# Mutating a nanobody against an archaeal heavy-metal-associated domain

The target was a heavy-metal-associated domain-containing protein from Archaea.

Target sequence: MVDRTYTMHIGGMTCDGCSGRVSSVLLSTPGIIEAKISHNSNSGVIVAHESFSSREIIKIIQSTGYEANEK

Starting nanobody, numbered sequentially along the chain: QVQLVESGGGLVQAGGSLRLSCAASGSTGSDFRAGWYRQAPGKQRELVAVIRSDENTYYADSVEGRSTISSDNAKNTVYLQLSSLKPEDTAVYYCNALGFGWDDKDPFPPYWGQGTQVTVSS

Predicted structure:
């Protein structure tokens, strides 16, 4: 199993609840292995199965209501 | 709300073929990722194949060369053609879809179907 690591800028998170929600949505997605999201640094490190692209990861994060782009 | 229905499973002899279908009852929009997964008894669910709205595909090593994923967007249906079936392909097959462009009050959740049983006899 080949995993890829994505480092994202995530804007608009203001608290632990916000970053927790982003992490939960990512981890509920089949093939997302790790999601370490920080509202303090406006960032996230996501480990996902090789079948994902950065575009798809960005779209998943955006679905939670926050800005996202790859660093 | 999108609902997924898998079909096309059954009992087949080794070396045989099946076409699995995954029909969506709602629209995922024009921007989607759809995948087939399988779960054999006592094992974790594993990815089999992915197709994206731009028709980019991915296949797990275990089925590479023996499977074809395709979509019919007019029918909101994704197919998995399995050939040269082996007893180790016995599993419940699930489809899953992520829609990226629809307007929905709920979070962008992954959608799962109920699964269709494939049993390959030796």
């Amino acid at each position: 199993m080949v995993d890829r690591t994505y480092t994202m800028h995530i804007g608009g998170m203001t608290c632990d609840g916000c970053s927790g929600r982003v992490s939960s949505v990512l981890l509920s997605t089949p093939g997302i292995i790790e999601a370490k999201i920080s509202h303090n640094s406006n960032s996230g490190v996501i480990v996902a199965h090789e079948s994902f692209s950065s575009r798809e990861i960005i779209k998943i994060i955006q679905s939670t209501g926050y800005e996202a782009n790859e660093k | 709300q999108v609902q997924l229905v898998e079909s096309g499973g059954g009992l087949v002899q080794a070396g045989g073929s099946l076409r699995l279908s995954c029909a969506a009852s709602g629209s995922t929009g024009s921007d989607f990722r759809a995948g087939w997964y399988r779960q054999a008894p006592g094992k974790q669910r594993e990815l089999v194949a992915v197709i994206r709205s731009d028709e980019n595909t991915y296949y797990a090593d275990s089925v590479e060369g023996r499977s074809t994923i395709s979509s019919d967007n007019a029918k909101n249906t994704v197919y998995l053609q399995l050939s040269s079936l082996k007893p180790e392909d016995t599993a419940v097959y699930y489809c899953n879809a992520l829609g990226f462009g629809w307007d929905d009050k709920d979070p962008f959740p992954p959608y799962w179907g109920q699964g269709t049983q494939v049993t390959v006899s030796s």

Every structure and binding outcome described here was computed, not measured.

## CDR2 and the target's His49–Ser51 stretch

Val50→Tyr, in CDR2 of the starting nanobody, was predicted to weaken binding. The valine had only grazed target Ser51, and with tyrosine the complex could not be modelled reliably. A large ring may not have fitted there. The starting sequence remained the template, meaning the best design so far.

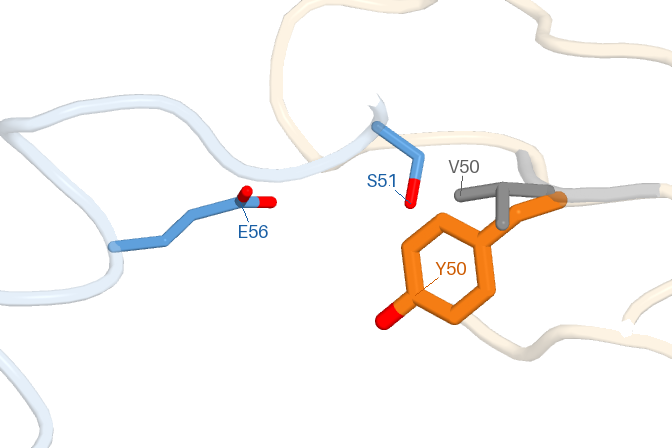
Val50→Tyr overlaid on the template's pose, with the old side chain gray, the new one orange, and target Ser51 and Glu56 blue. Throughout, dashed lines are the polar contacts of just the one model drawn; a bond that most other predictions lack is treated as absent in the text.

With Tyr58→Thr/Phe100→Tyr, predicted affinity fell. Tyr58 in CDR2 had lain across target His49, Glu50 and Ser51, hydrogen-bonding to Glu50, while Phe100 in CDR3 had rested against target Glu56 and Lys59. Threonine probably could not span that stretch, but the design had no dependable pose and neither mutation could be blamed individually.

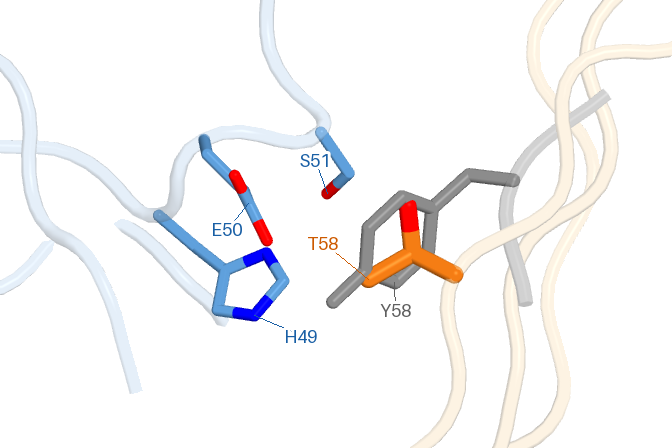
Tyr58→Thr beside target His49, Glu50 and Ser51.

Tyr58→His on its own was predicted to be harmful, and it left the binding mode uncertain. Histidine is aromatic and can hydrogen-bond, but like threonine it is shorter than tyrosine. This suggested that covering target His49 through Ser51 while bonding to Glu50 took tyrosine's reach.

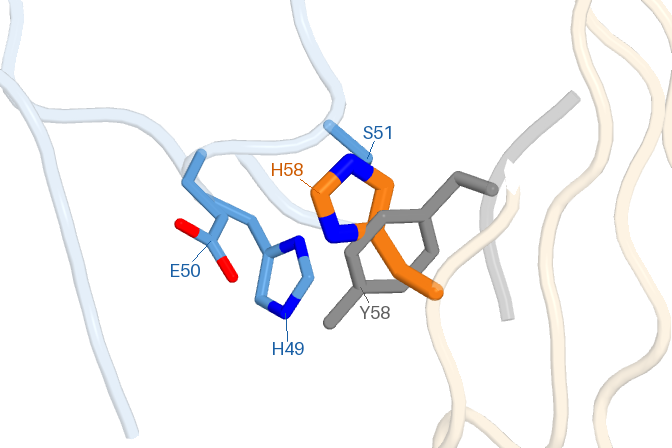
Tyr58→His with target His49, Glu50 and Ser51.

## CDR3 and the helix around target Ile60

Phe108→Trp lowered predicted affinity. The phenyl ring had sat against target Ile60 and Ser63, and no convincing complex emerged with tryptophan. The larger indole may have been too bulky for that helix surface.

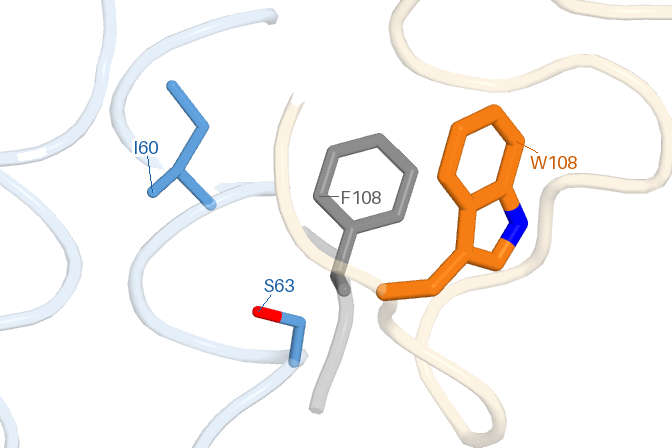
Phe108→Trp overlaid on the template's pose, near target Ile60 and Ser63.

Leu98→Asp, also in CDR3, was predicted to weaken binding. Leucine had made only glancing contact with target Thr29 and Ile60, yet the mutant could not be placed with confidence. A plausible reason was the cost of stripping water from a carboxylate in largely nonpolar surroundings.

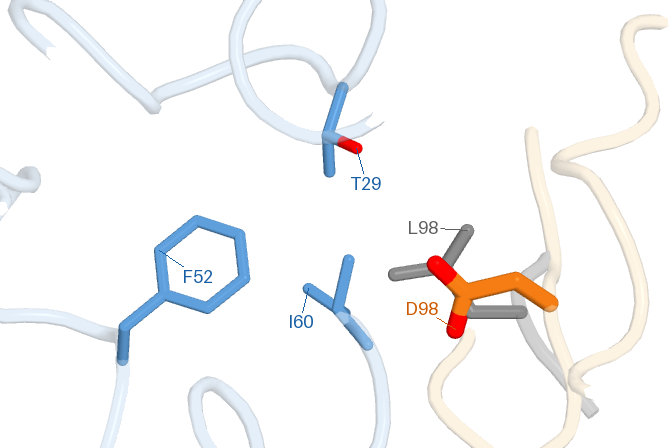
Leu98→Asp overlaid on the template's pose, among target Thr29, Phe52 and Ile60.

## The loops around target Ser51, Glu56 and Lys59

Asp31→Ile/Pro107→Gly was predicted to strengthen binding and became the template. In CDR1, Asp31 gave up a salt bridge to target Arg55; in CDR3, Pro107 had merely brushed target Ser63. Neither replacement touched the target consistently, but the nanobody shifted. Its Phe32 now met target Glu56 and Lys59, its Leu98 met target Phe52, and its Phe108 left target Ile60. The gain may have come from this reseating, though neither mutation was tested alone.

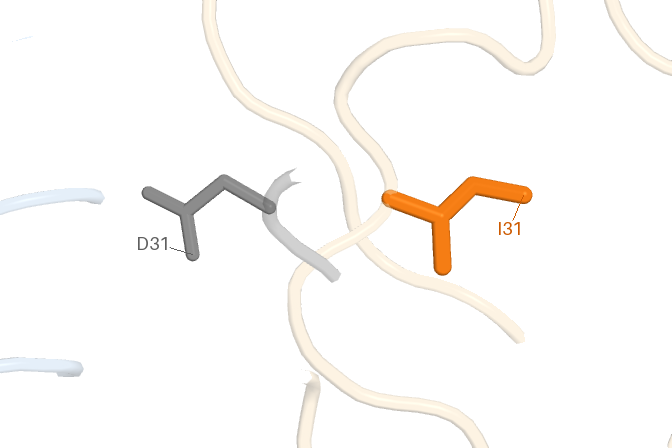
Asp31→Ile, with the previous binder superimposed on the new pose.

Predicted affinity fell sharply with Arg33→Ser/Phe108→Leu. Arg33 in CDR1 had hydrogen-bonded to the backbone and side chain of target Ser51, leaned on target Phe52 and formed a salt bridge with target Glu56. Phe108 had been touching target Val25. No reliable pose remained. Serine lacks arginine's length and charge, which seemed the likelier problem, although losing the ring could have contributed.

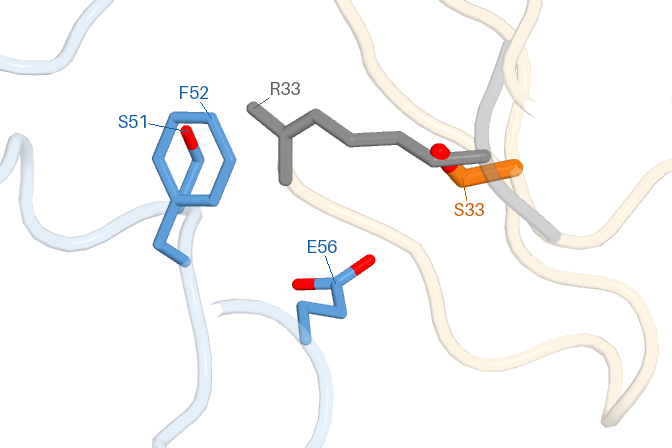
Arg33→Ser overlaid on the template's pose, with target Ser51, Phe52 and Glu56.

Val50→Arg/Leu98→Phe was predicted to be very harmful. Val50 had been in light contact with target Ser51, and Leu98 had nestled against target Thr29 and Phe52. Both replacements added bulk, and one added charge. Crowding at either site was possible, but the model was too uncertain to show it.

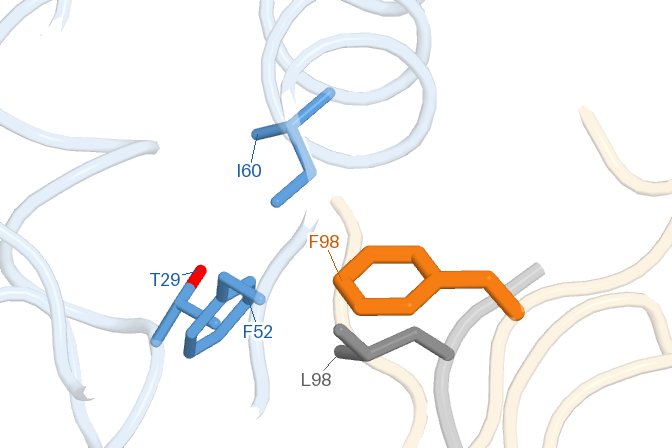
Leu98→Phe near target Thr29, Phe52 and Ile60.

The CDR1 pair Phe32→Ile/Arg33→Lys greatly weakened predicted binding and gave no trustworthy complex. Isoleucine removed the ring that had covered target Glu56 and Lys59. Lysine kept the charge, but its amine probably could not engage target Ser51 and Glu56 together as the broad guanidinium group had. The two effects could not be separated.

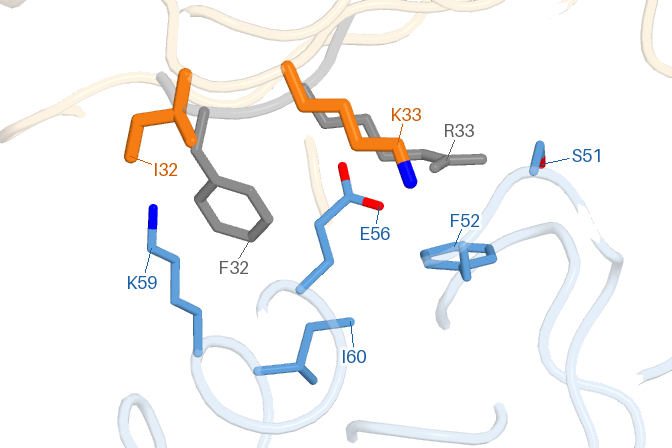
Phe32→Ile/Arg33→Lys overlaid on the template's pose, with target Ser51, Phe52, Glu56, Lys59 and Ile60.

When Phe32→Leu was made alone, predicted affinity fell. Glutamate and lysine have nonpolar stems beneath their charged tips, and in this template the flat ring may have covered those of target Glu56 and Lys59 better than leucine could. The mutant's own contacts could not be established.

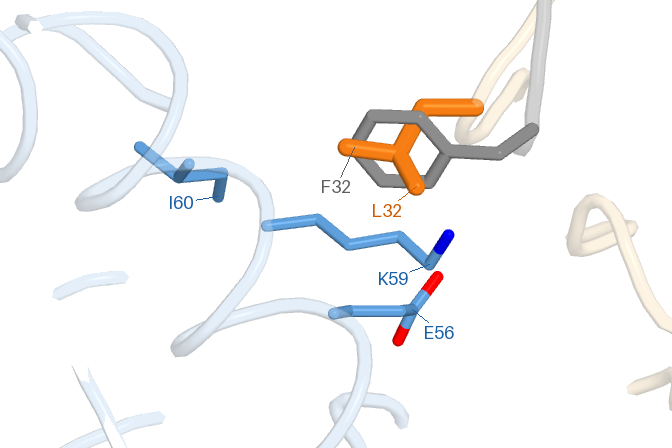
Phe32→Leu against target Glu56, Lys59 and Ile60.

Arg33→Ile/Phe108→Ile was predicted to weaken binding severely, and its placement on the target was unresolved. Isoleucine could supply none of arginine's polar bonds to target Ser51 and Glu56, and the ring beside target Val25 was gone too. Suspicion again fell on the loss of Arg33, although it had not been isolated.

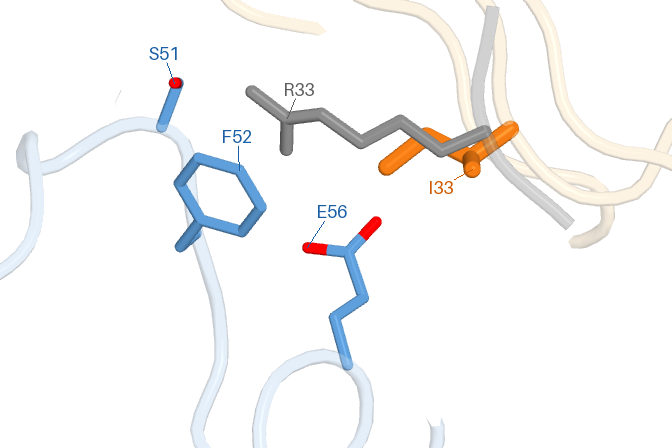
Arg33→Ile overlaid on the template's pose, beside target Ser51, Phe52 and Glu56.

Phe100→Gly was predicted to be harmless but no help, so the template stayed. The CDR3 ring had lain along target Lys59, Gln62 and Ser63, whereas glycine made no lasting contact. Meanwhile, binder Arg33 gained packing against target Glu56. Despite its place in the interface, this ring appeared dispensable.

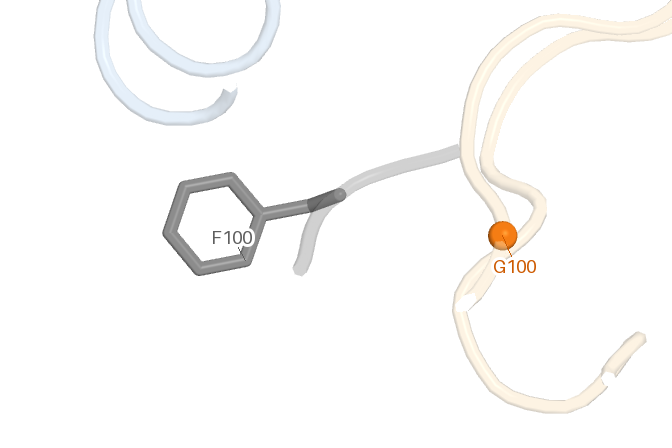
Phe100→Gly, with the previous binder superimposed on the new pose.

Arg33→Trp/Arg52→Asn brought a large drop in predicted affinity. Both arginines, one from CDR1 and one from CDR2, had bonded to the backbone of target Ser51 and paired with target Glu56. The design removed both positive partners of that carboxylate, and no credible pose was found.

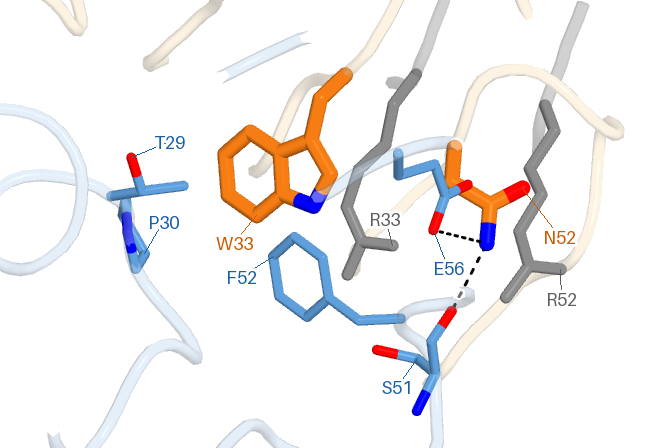
Arg33→Trp/Arg52→Asn with target Thr29, Pro30, Ser51, Phe52 and Glu56.

Arg52→Asn by itself was predicted to be helpful and was carried forward. Asparagine lost the salt bridge but kept the hydrogen bond to the backbone of target Ser51. Binder Ser53 now bonded to target Glu56 through both backbone and side chain, perhaps because its shorter neighbor made room. In exchange, binder Tyr58 lost its bond to target Glu50, and binder Leu98 came off target Thr29 and Phe52. This result implicated Arg33→Trp in the preceding drop.

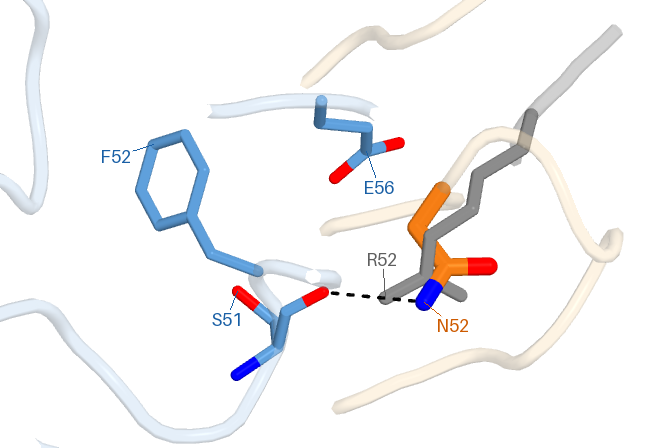
Arg52→Asn near target Ser51, Phe52 and Glu56.

## The end of CDR3 and the loop at target Pro30

Predicted affinity rose with Pro109→Thr, which joined the template. Neither residue held a steady contact with the target, so the effect was presumably indirect, perhaps through a less constrained CDR3 backbone. Binder Leu47, Asn52 and Leu98 gained contacts with target His49, Glu56 and Thr29, respectively. Binder Arg33 lost packing against target Ser51, as did binder Leu98 against target Ile60.

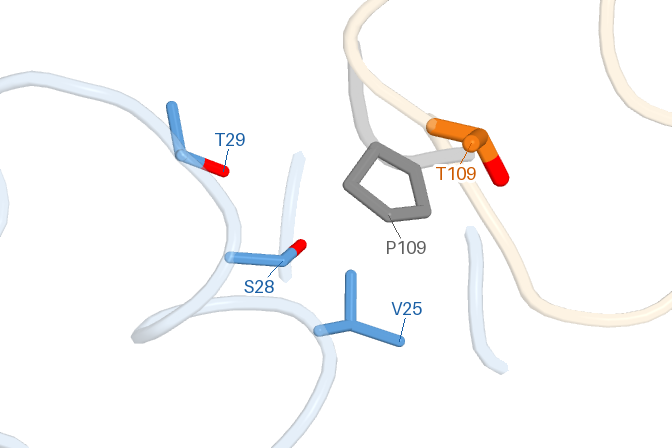
Pro109→Thr with target Val25, Ser28 and Thr29.

Leu98→Arg/Pro110→Leu was predicted to be strongly harmful. Leu98 had touched target Thr29, and Pro110 had fitted against target Ser28 and Pro30; the mutant had no well-defined binding mode. Like aspartate and phenylalanine before it, arginine may have been a poor match for a site suited to a medium-sized aliphatic group, but losing the proline could also have been responsible.

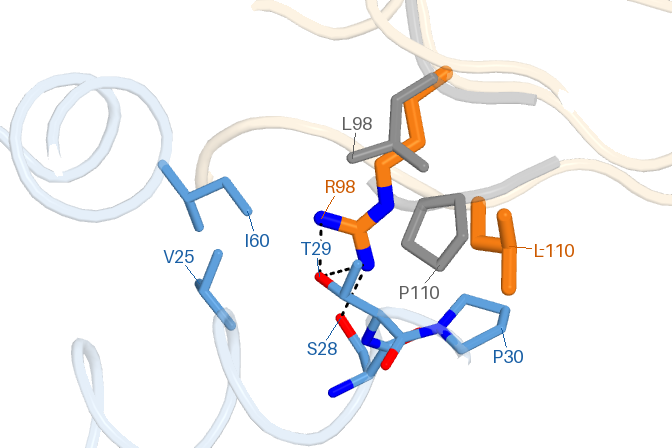
Leu98→Arg/Pro110→Leu among target Val25, Ser28, Thr29, Pro30 and Ile60.

## Along the target helix from Arg55 to Ser63

Phe32→Leu, repeated on the current template, weakened predicted binding substantially. Phenylalanine had covered target Glu56, Lys59 and Ile60, while leucine reached only Lys59. Binder Tyr58 regained target His49 and Glu50, but framework Tyr37 left target Pro30. The hydrogen bonds from binder Asn52 to target Ser51 and from the binder's Ser53 backbone to target Glu56 also disappeared, suggesting a wider loosening.

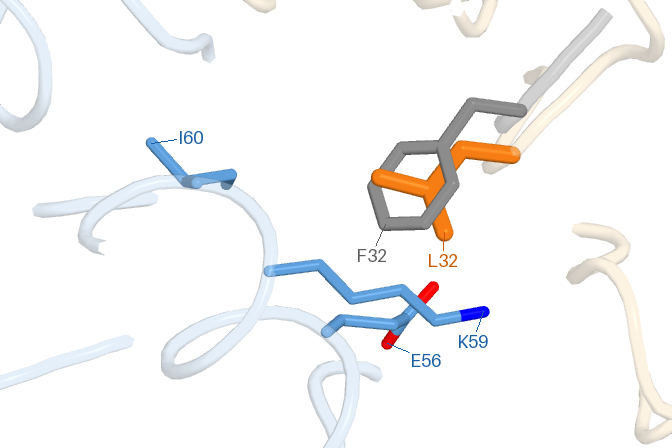
Phe32→Leu beside target Glu56, Lys59 and Ile60.

With Asp54→Asn/Gly107→Arg, predicted affinity fell steeply. Asp54 in CDR2 had formed a salt bridge with target Arg55, which neutral asparagine only skimmed. Arg107, like the glycine, scarcely reached target Ser63. Binder Ser53 also lost its hold on target Glu56, although binder Tyr58 picked up target His49. The lost polar contacts offered a plausible explanation, without establishing which mutation was responsible.

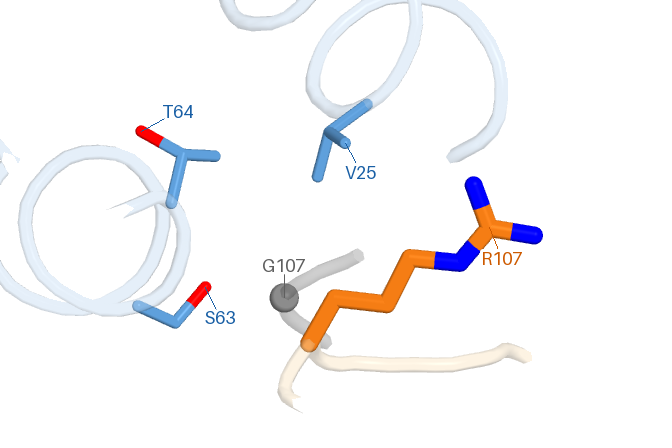
Gly107→Arg near target Val25, Ser63 and Thr64.

Thr28→Ile/Phe32→Leu, both in CDR1, was predicted to strengthen binding and became the template. This time leucine retained the contacts with target Glu56, Lys59 and Ile60. Binder Tyr58 recovered target His49 and the bond to Glu50, and binder Phe100 met target Ser63. Binder Leu47 left target His49, while binder Val50 and Asn52 lost their respective packing and hydrogen bond with target Ser51.

Because Phe32→Leu alone had fared badly on the same template, Thr28→Ile made the difference, at least alongside leucine. Neither Thr28 nor Ile28 had a stable target contact, so the contacts did not explain how.

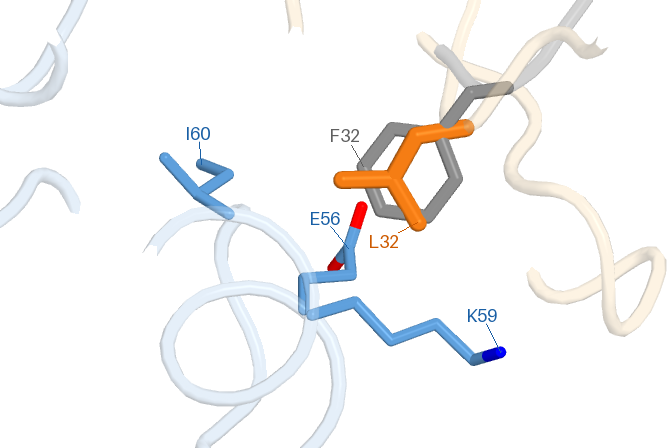
Phe32→Leu with target Glu56, Lys59 and Ile60.

## The interface as a whole

That last design was the best overall, with predicted binding far stronger than at the start. It carried Thr28→Ile/Asp31→Ile/Phe32→Leu/Arg52→Asn/Pro107→Gly/Pro109→Thr.

Final nanobody: QVQLVESGGGLVQAGGSLRLSCAASGSIGSILRAGWYRQAPGKQRELVAVINSDENTYYADSVEGRSTISSDNAKNTVYLQLSSLKPEDTAVYYCNALGFGWDDKDGFTPYWGQGTQVTVSS

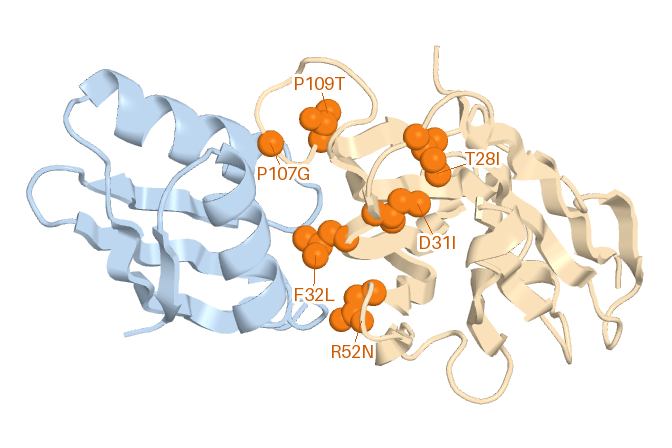
The final complex, with the target pale blue, the binder pale orange and side chains that differ from the start as orange spheres.

The predictions favored a polar center built on binder Arg33, which engaged target Ser51, Phe52 and Glu56. Every design that replaced it fared much worse, though each carried a second mutation. In CDR2, they favored a short, neutral Asn52 beside target Glu56, an acidic Asp54 opposite target Arg55, and a full-length Tyr58 across target His49 through Ser51.

Around that center, they favored nonpolar side chains of matched size: binder Leu98 at target Thr29, Phe108 at target Lys59 and Ser63, and Pro110 and framework Trp112 at target Pro30. Binder position 32 needed to cover the helix, with phenylalanine or, only in the company of Ile28, leucine. Binder Phe100 seemed optional where tested, while mutations with no steady contact of their own, such as Pro109→Thr, could still help.

The changes to avoid, going by these predictions, were replacing binder Arg33, shortening Tyr58, enlarging Val50 or Phe108, and putting a charge at position 98.